Engineer: A methionine on one of the target's helices meets all three CDR loops of our starting nanobody. The target is a luciferase-like domain-containing protein from the Terrabacteria group, and both chains are numbered sequentially.

Target: MHIPLSVEFTDDVDEAAKRHARGYGFTFGAMGSERNNFYKNAFARQGFADEVNLVQRLWREGRRDEARDQVPTELALKANLIGTPEMVRERLRVYRDAGVTTIRVGLAGDGPEAQMDTLGQLMSLVNEVDAESVSAS

Starting nanobody: QVQLVESGGGLVQAGGSLRLSCAASGSVSRINMIGWYRQAPGKERELVAAIIKRFRILYYADSVKGRFTISRDNAKNTVYLQMNSLKPEDTAVYYCAAYLSSGTPEYWGQGTQVTVSS

A model of the two together, with the target as the first chain:
Amino acid sequence: MHIPLSVEFTDDVDEAAKRHARGYGFTFGAMGSERNNFYKNAFARQGFADEVNLVQRLWREGRRDEARDQVPTELALKANLIGTPEMVRERLRVYRDAGVTTIRVGLAGDGPEAQMDTLGQLMSLVNEVDAESVSAS
Amino acid sequence: QVQLVESGGGLVQAGGSLRLSCAASGSVSRINMIGWYRQAPGKERELVAAIIKRFRILYYADSVKGRFTISRDNAKNTVYLQMNSLKPEDTAVYYCAAYLSSGTPEYWGQGTQVTVSS
Repeated sequence: MHIPLSVEFTDDVDEAAKRHARGYGFTFGAMGSERNNFYKNAFARQGFADEVNLVQRLWREGRRDEARDQVPTELALKANLIGTPEMVRERLRVYRDAGVTTIRVGLAGDGPEAQMDTLGQLMSLVNEVDAESVSAS
Repeated sequence: QVQLVESGGGLVQAGGSLRLSCAASGSVSRINMIGWYRQAPGKERELVAAIIKRFRILYYADSVKGRFTISRDNAKNTVYLQMNSLKPEDTAVYYCAAYLSSGTPEYWGQGTQVTVSS
């Protein structure tokens, strides 16, 4: 998988989820072939089949803004680390419990200072989630 | 309490490769993240790659993803930055930095120069 998980801490969860969801218009519409789009097929198997097929169809018809608008925000929240610190902590627990050992991330933020703040918050949450497991030993 | 020593820099032609090493010593169990930063002349220091603890969350700046790979050898307390397909714009002093409990780097290495000729 070549697309990293986005990391964004915000109280305006709906705005952030919509903004991140719009990026999947290109992913579902332009990447791969209609039958061999790995990302589209993965989310179709997760129950988003009608939505991702609509996005691909709109994109391939040249209706790119409409395609971007049709990506479900729930899809973006499930596929990324977006929201309040507690929401992100819970997603990290989900990945930990699923046995995920390596996660590539992209950092939200305008400029290096904001991105470093995001990374620092992520580091703190990862350490907390890891400590939950280590303390049992 | 933590010491970091970088190595592996040098002069390389565009398209070439280098591997940087960051050897950590001292209170290494307190390190929660190691980041590689670079600073080109006249520019601010920027984070290019980072690796967080044994959960292995990996970050790459957009300018280097697909070309750089960060990795860790826990037995040697060493973090590596494999740099492939180097470009002249990768020319910079590269620093490793260690994060303990705070969200900002607390310890820095001395830096190692990477120069990519066109």

Analyst: That is target Met123, which shares its helix with Leu119 and Val126. Next to it, the binder's CDR2 pairs backbone to backbone with the target strand running from Ile103 to Val105. All structures and changes in binding here are computed, not measured.

Engineer: How does p.Arg56Val+p.Leu58Trp compare with the starting design?

Analyst: It falls far short in predicted affinity. Both CDR2 residues originally hydrogen-bond to the target strand's backbone, and the mutant has no reliable placement. Branching or bulk may upset the pairing, but the edits cannot be separated. The start remains the working design.

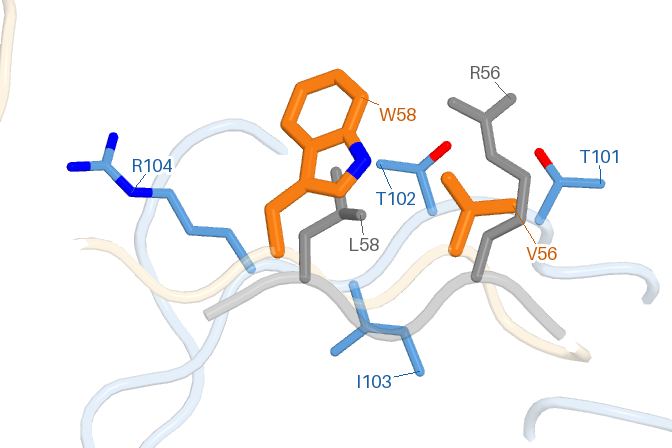
Binder edits p.Arg56Val+p.Leu58Trp near target Thr101 to Arg104, with old side chains gray, new ones orange and target residues blue. In every panel, a dashed line is a polar contact in that particular model; the text goes by what most predictions agree on, which may be fewer bonds.

Engineer: Does p.Gly103Asn hurt binding?

Analyst: No, predicted binding is essentially unchanged. This CDR3 glycine only grazes target Gly120 and Met123. Asparagine rests against Gly120, and binder Tyr99 reaches target Met116, without evident benefit. The edit is not kept.

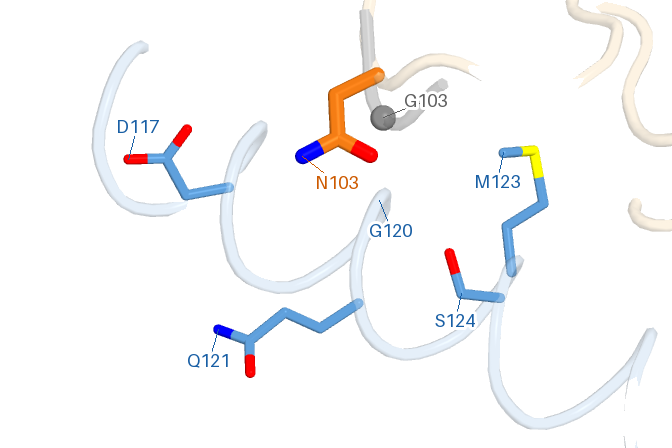
Binder p.Gly103Asn near target Gly120 and Met123.

Engineer: Rank p.Leu58Ala against the working design.

Analyst: The working design is predicted to bind more strongly. Binder Leu58 lies against target Thr102 and Arg104, while alanine leaves the docking uncertain. Leucine's side chain probably helps hold the paired backbones together.

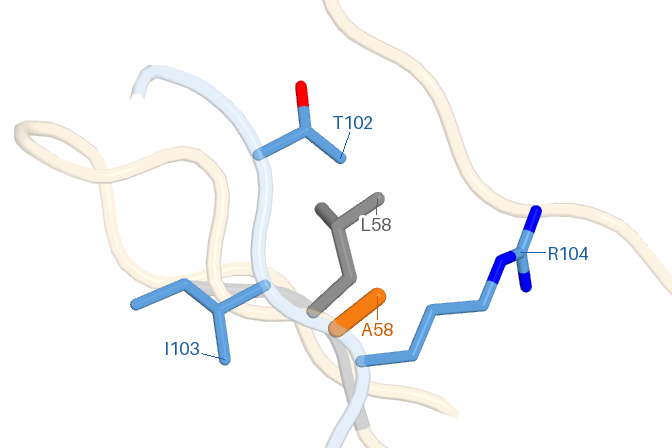
Binder p.Leu58Ala near target Thr102, Ile103 and Arg104.

Engineer: Does p.Arg56Asn disrupt association?

Analyst: No, the model has it promoting association. Arginine offers just a backbone hydrogen bond to target Ile103. Asparagine keeps that, touches target Thr102 and hydrogen-bonds to the backbone of Thr101. A short polar side chain seems well suited to this loop. The mutant becomes the working design.

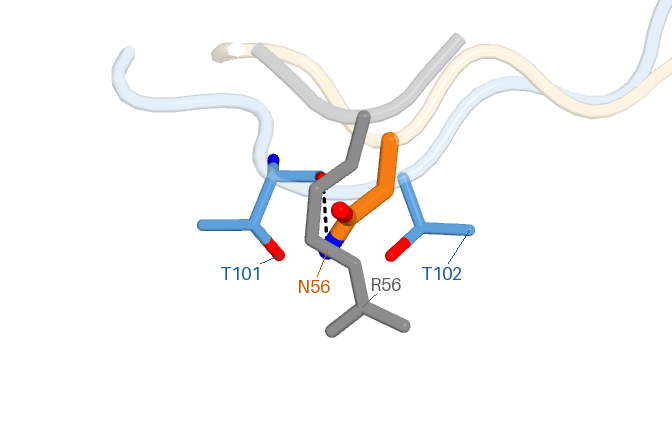
Binder p.Arg56Asn near target Thr101 and Thr102.

Engineer: What does p.Ile57Trp do to the bound state?

Analyst: It is predicted to destabilise it greatly. In CDR2, Ile57 contacts target Ile103 and Val105. Tryptophan also reaches target Leu81, Leu92 and Tyr95, but binder Asn32 loses target Met123, Ile52 loses target Leu122, and Phe55 loses a backbone bond to target Thr102. The large ring apparently displaces its neighbours.

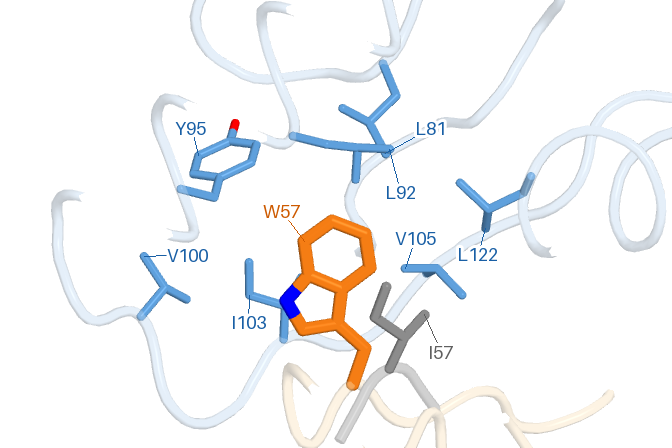
Binder p.Ile57Trp among target Leu81, Leu92, Tyr95, Ile103 and Val105.

Engineer: How does p.Leu58Phe compare with the working design?

Analyst: Its computed affinity is far lower. Phenylalanine retains leucine's contacts with target Thr102 and Arg104, and the backbone bonds, so contacts do not explain the drop. With alanine also faring worse, I infer that leucine's particular shape matters.

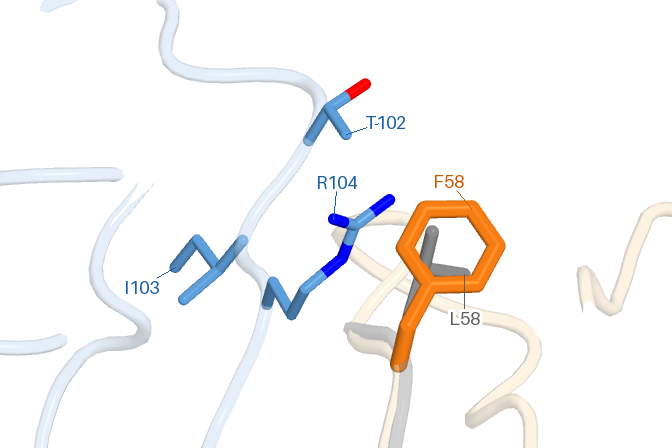
Binder p.Leu58Phe near target Thr102, Ile103 and Arg104.

Engineer: Does p.Ile52Leu+p.Tyr99Met hurt binding?

Analyst: Yes, predicted binding suffers. In CDR2, Leu52 keeps target Met123 and Val126 but loses Leu122. In CDR3, Met99 only brushes target Met123, which the tyrosine lay against. Binder Asn56 also loses its backbone bond to target Ile103. Either edit could be loosening the fit.

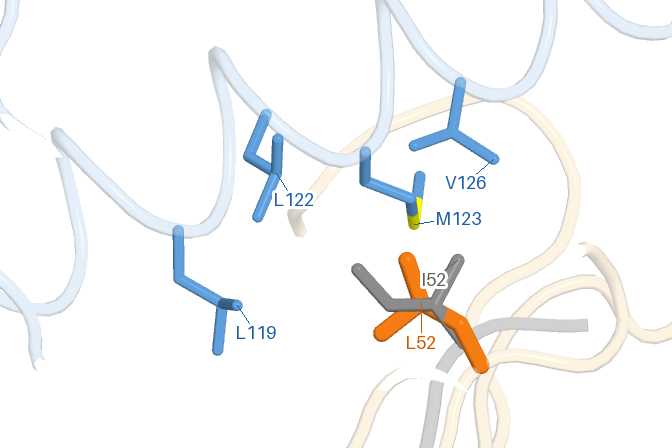
Binder p.Ile52Leu near target Leu122, Met123 and Val126.

Engineer: Which binds more strongly, p.Phe55Tyr+p.Tyr59Glu or the working design?

Analyst: The working design, by a wide predicted margin. In its CDR2, Phe55 meets target Arg96 and Val126, and Tyr59 meets target Leu107 and Leu119. The mutant finds no dependable position. Adding a hydroxyl and a charge near nonpolar surfaces could be costly.

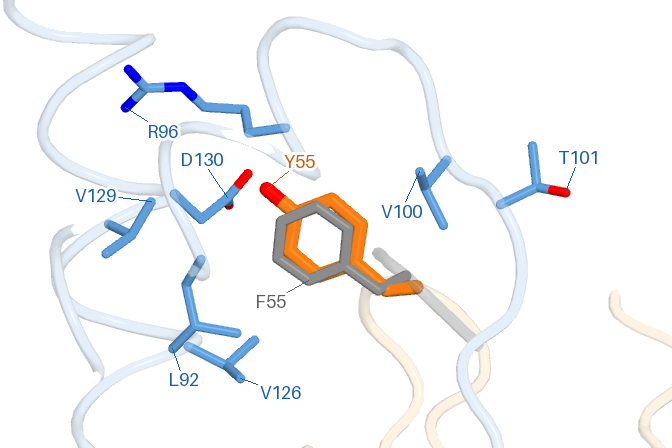
Binder p.Phe55Tyr near target Leu92, Arg96 and Val126.

Engineer: Does p.Ala50Trp+p.Phe55Tyr disrupt association?

Analyst: Yes, severely in the prediction. Ala50 in CDR2 scarcely reaches target Leu119, and this mutant also docks uncertainly. Tyrosine at binder position 55 is common to both pairs, making it a suspect, but tryptophan could crowd the interface by itself.

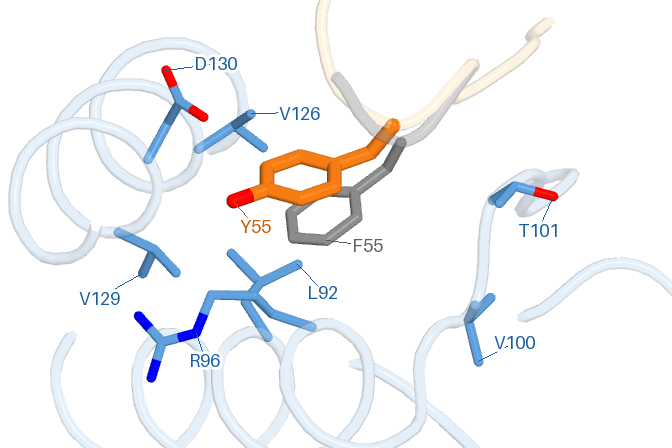
Binder p.Phe55Tyr beside target Arg96, Val126 and Asp130.

Engineer: How would you characterise the impact of p.Asn32Ile+p.Gly103Ser?

Analyst: The modelled bound state is about as stable as before. Ile32 in CDR1 touches target Met123 and Asn127, as asparagine does, and binder Ser103 stays as peripheral as glycine. Binder Ile57 gains target Val126 while Tyr59 loses target Leu119, perhaps an even trade. Neither edit is kept.

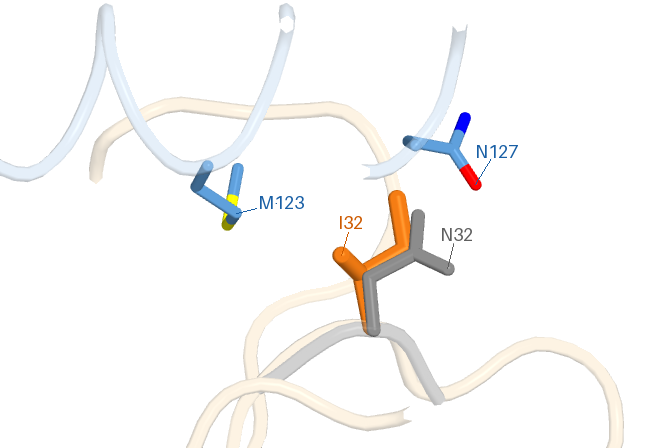
Binder p.Asn32Ile near target Met123 and Asn127.

Engineer: How does p.Ala50Gly+p.Ser102Met compare?

Analyst: It falls short of the working design in predicted affinity. Binder Gly50 gives up alanine's faint touch on target Leu119. In CDR3, Met102 reaches target Ser124, whereas serine skimmed Met123. Binder Ile57 gains target Val126, but Asn32 loses target Met123 and Asn127, and Ile52 loses target Leu122. Those losses along the helix may outweigh the gains.

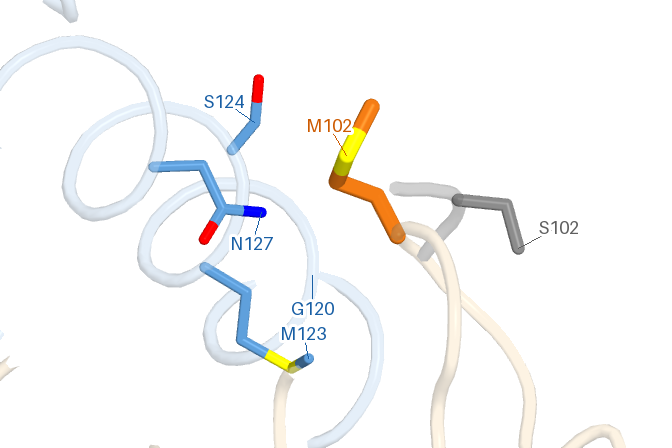
Binder p.Ser102Met near target Met123, Ser124 and Asn127.

Engineer: Does p.Ile57Val+p.Gly103Asn hurt binding?

Analyst: No, it is predicted to help, and both edits join the working design. Binder Val57 keeps target Val105 and releases Ile103, while binder Phe55 gains target Ile103 and Leu92. Binder Asn103 meets target Gly120, and Ile52 loses target Leu122. The asparagine alone was neutral in an earlier background, so I suspect valine makes room for Phe55, though valine is untested alone.

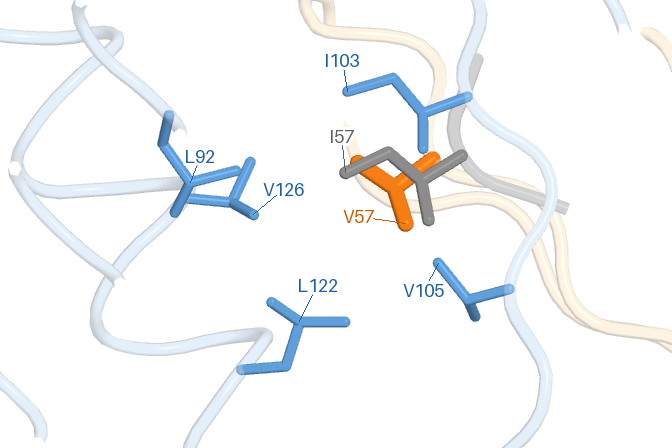
Binder p.Ile57Val among target Leu92, Ile103, Val105 and Val126.

Engineer: Rank p.Asn32Phe+p.Val57Leu against the working design.

Analyst: The working design is expected to bind far more strongly. There, binder Asn32 hydrogen-bonds to target Asn127 and Val57 sits against target Val105. The mutant has no convincing placement. Phenylalanine cannot make that bond, and leucine lacks the beta-branching that favors strands, so either may contribute.

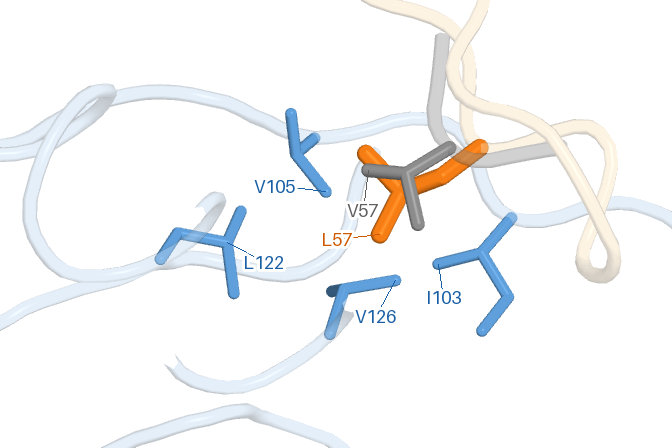
Binder p.Val57Leu near target Ile103, Val105, Leu122 and Val126.

Engineer: Does p.Asn32Asp+p.Ser102Asn disrupt association?

Analyst: Yes, predicted association weakens. Binder Asp32 keeps asparagine's contacts, including the hydrogen bond to target Asn127, and binder Asn102 skims target Met123 just as serine does. Binder Phe55 loses target Leu92, while Ile52 regains target Leu122. These small shifts offer no clear explanation.

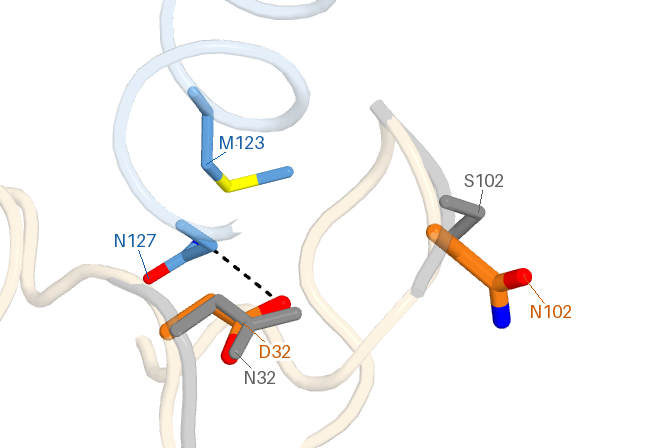
Binder p.Asn32Asp+p.Ser102Asn near target Met123 and Asn127.

Engineer: What does p.Met33Ile+p.Phe55Lys do to the bound state?

Analyst: It is strongly destabilised in the model. Ile33 in CDR1 preserves methionine's contacts with target Leu119 and Met123. Binder Lys55 forms a salt bridge with target Asp130 but abandons Leu92 and Ile103. Binder Arg54 loses its packing against target Asp130, Asn32 against target Asn127, and Leu58 against target Thr102. The salt bridge may be poor compensation for nonpolar packing, though Ile33 could share the blame.

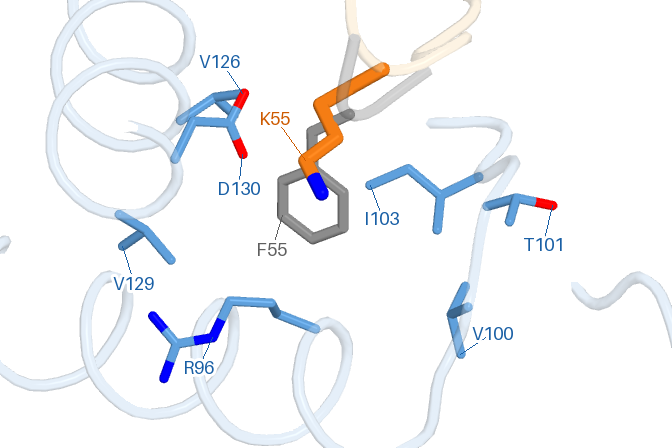
Binder p.Phe55Lys near target Ile103, Val126 and Asp130.

Engineer: How does p.Arg54Ala+p.Phe55Leu compare with the working design?

Analyst: It outperforms it in predicted affinity and takes its place. In CDR2, Ala54 gives up arginine's salt bridge to target Asp130, still touching that residue and adding Val126. Binder Leu55 keeps target Val126 and exchanges Leu92 and Ile103 for Arg96, while Ile52 recovers target Leu122. Smaller nonpolar side chains may settle closer to the helix, but neither edit can be credited alone.

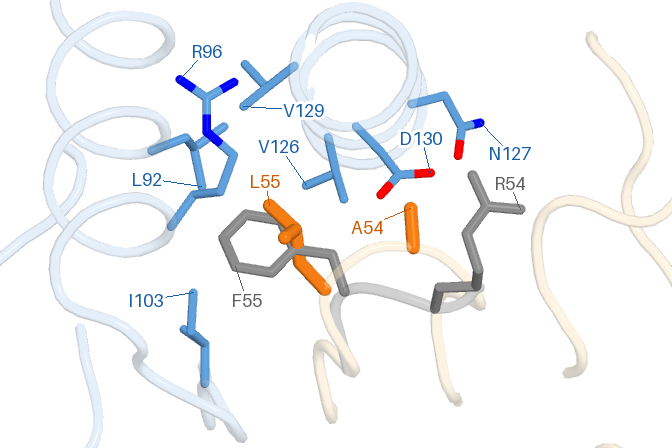
Binder p.Arg54Ala+p.Phe55Leu near target Arg96, Val126 and Asp130.

Engineer: Does p.Tyr99Leu hurt binding?

Analyst: Yes, the predicted loss is large. Binder Tyr99 spans target Met116 and Met123, while leucine reaches only Met123. Binder Tyr59 picks up target Met116, but Ala54, Leu55 and Val57 all lose target Val126. The aromatic ring may steady the whole binder against the helix, and it stays.

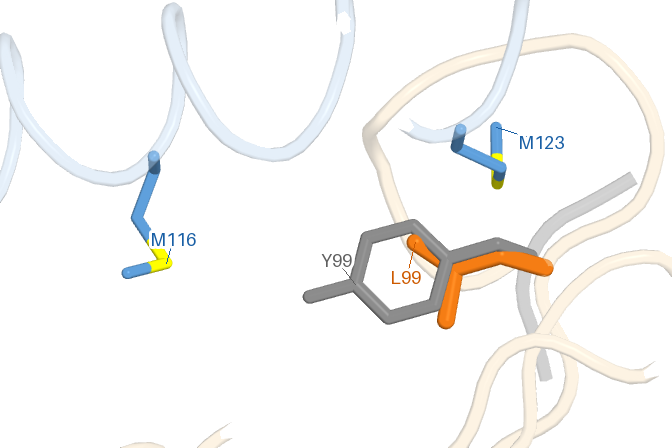
Binder p.Tyr99Leu near target Met116 and Met123.

Engineer: Which design is best overall?

Analyst: The one carrying p.Arg54Ala+p.Phe55Leu+p.Arg56Asn+p.Ile57Val+p.Gly103Asn. It is predicted to bind far better than the start, with moderate confidence in its interface.

Final nanobody: QVQLVESGGGLVQAGGSLRLSCAASGSVSRINMIGWYRQAPGKERELVAAIIKALNVLYYADSVKGRFTISRDNAKNTVYLQMNSLKPEDTAVYYCAAYLSSNTPEYWGQGTQVTVSS

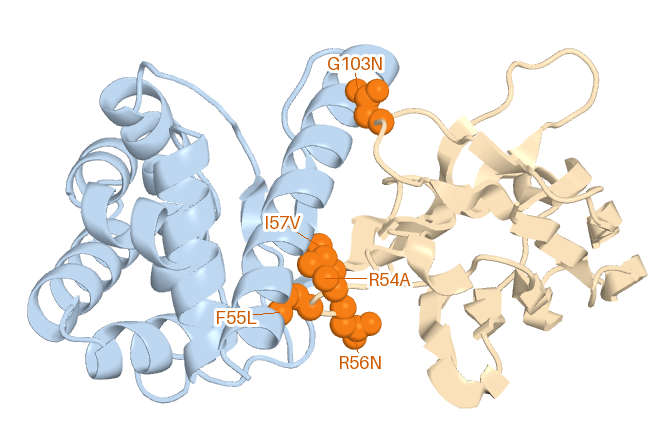
The final complex, with the target pale blue, the binder pale orange and side chains that differ from the start as orange spheres.

Engineer: What does this target want from a binder?

Analyst: The predictions favor a CDR2 paired with the target strand at Ile103 and Val105. On the binder, that means short, polar Asn56 beside the target's Thr101 loop, compact Val57, and leucine at 58. They also favor nonpolar cover for the target helix: binder Met33 and Ile52 on target Met123, Ala54 and Leu55 on target Val126, and aromatic Tyr99 across target Met116 and Met123. Binder positions 32 and 103 tolerate some variation.

The predictions argue against tryptophan at binder position 57, alanine or phenylalanine at 58, and leucine at 99. Tyrosine or lysine at 55 also looks risky, though both appear only in paired edits. A salt bridge to target Asp130 seems dispensable, and extra contacts are worth little if they pull neighbouring residues off the helix.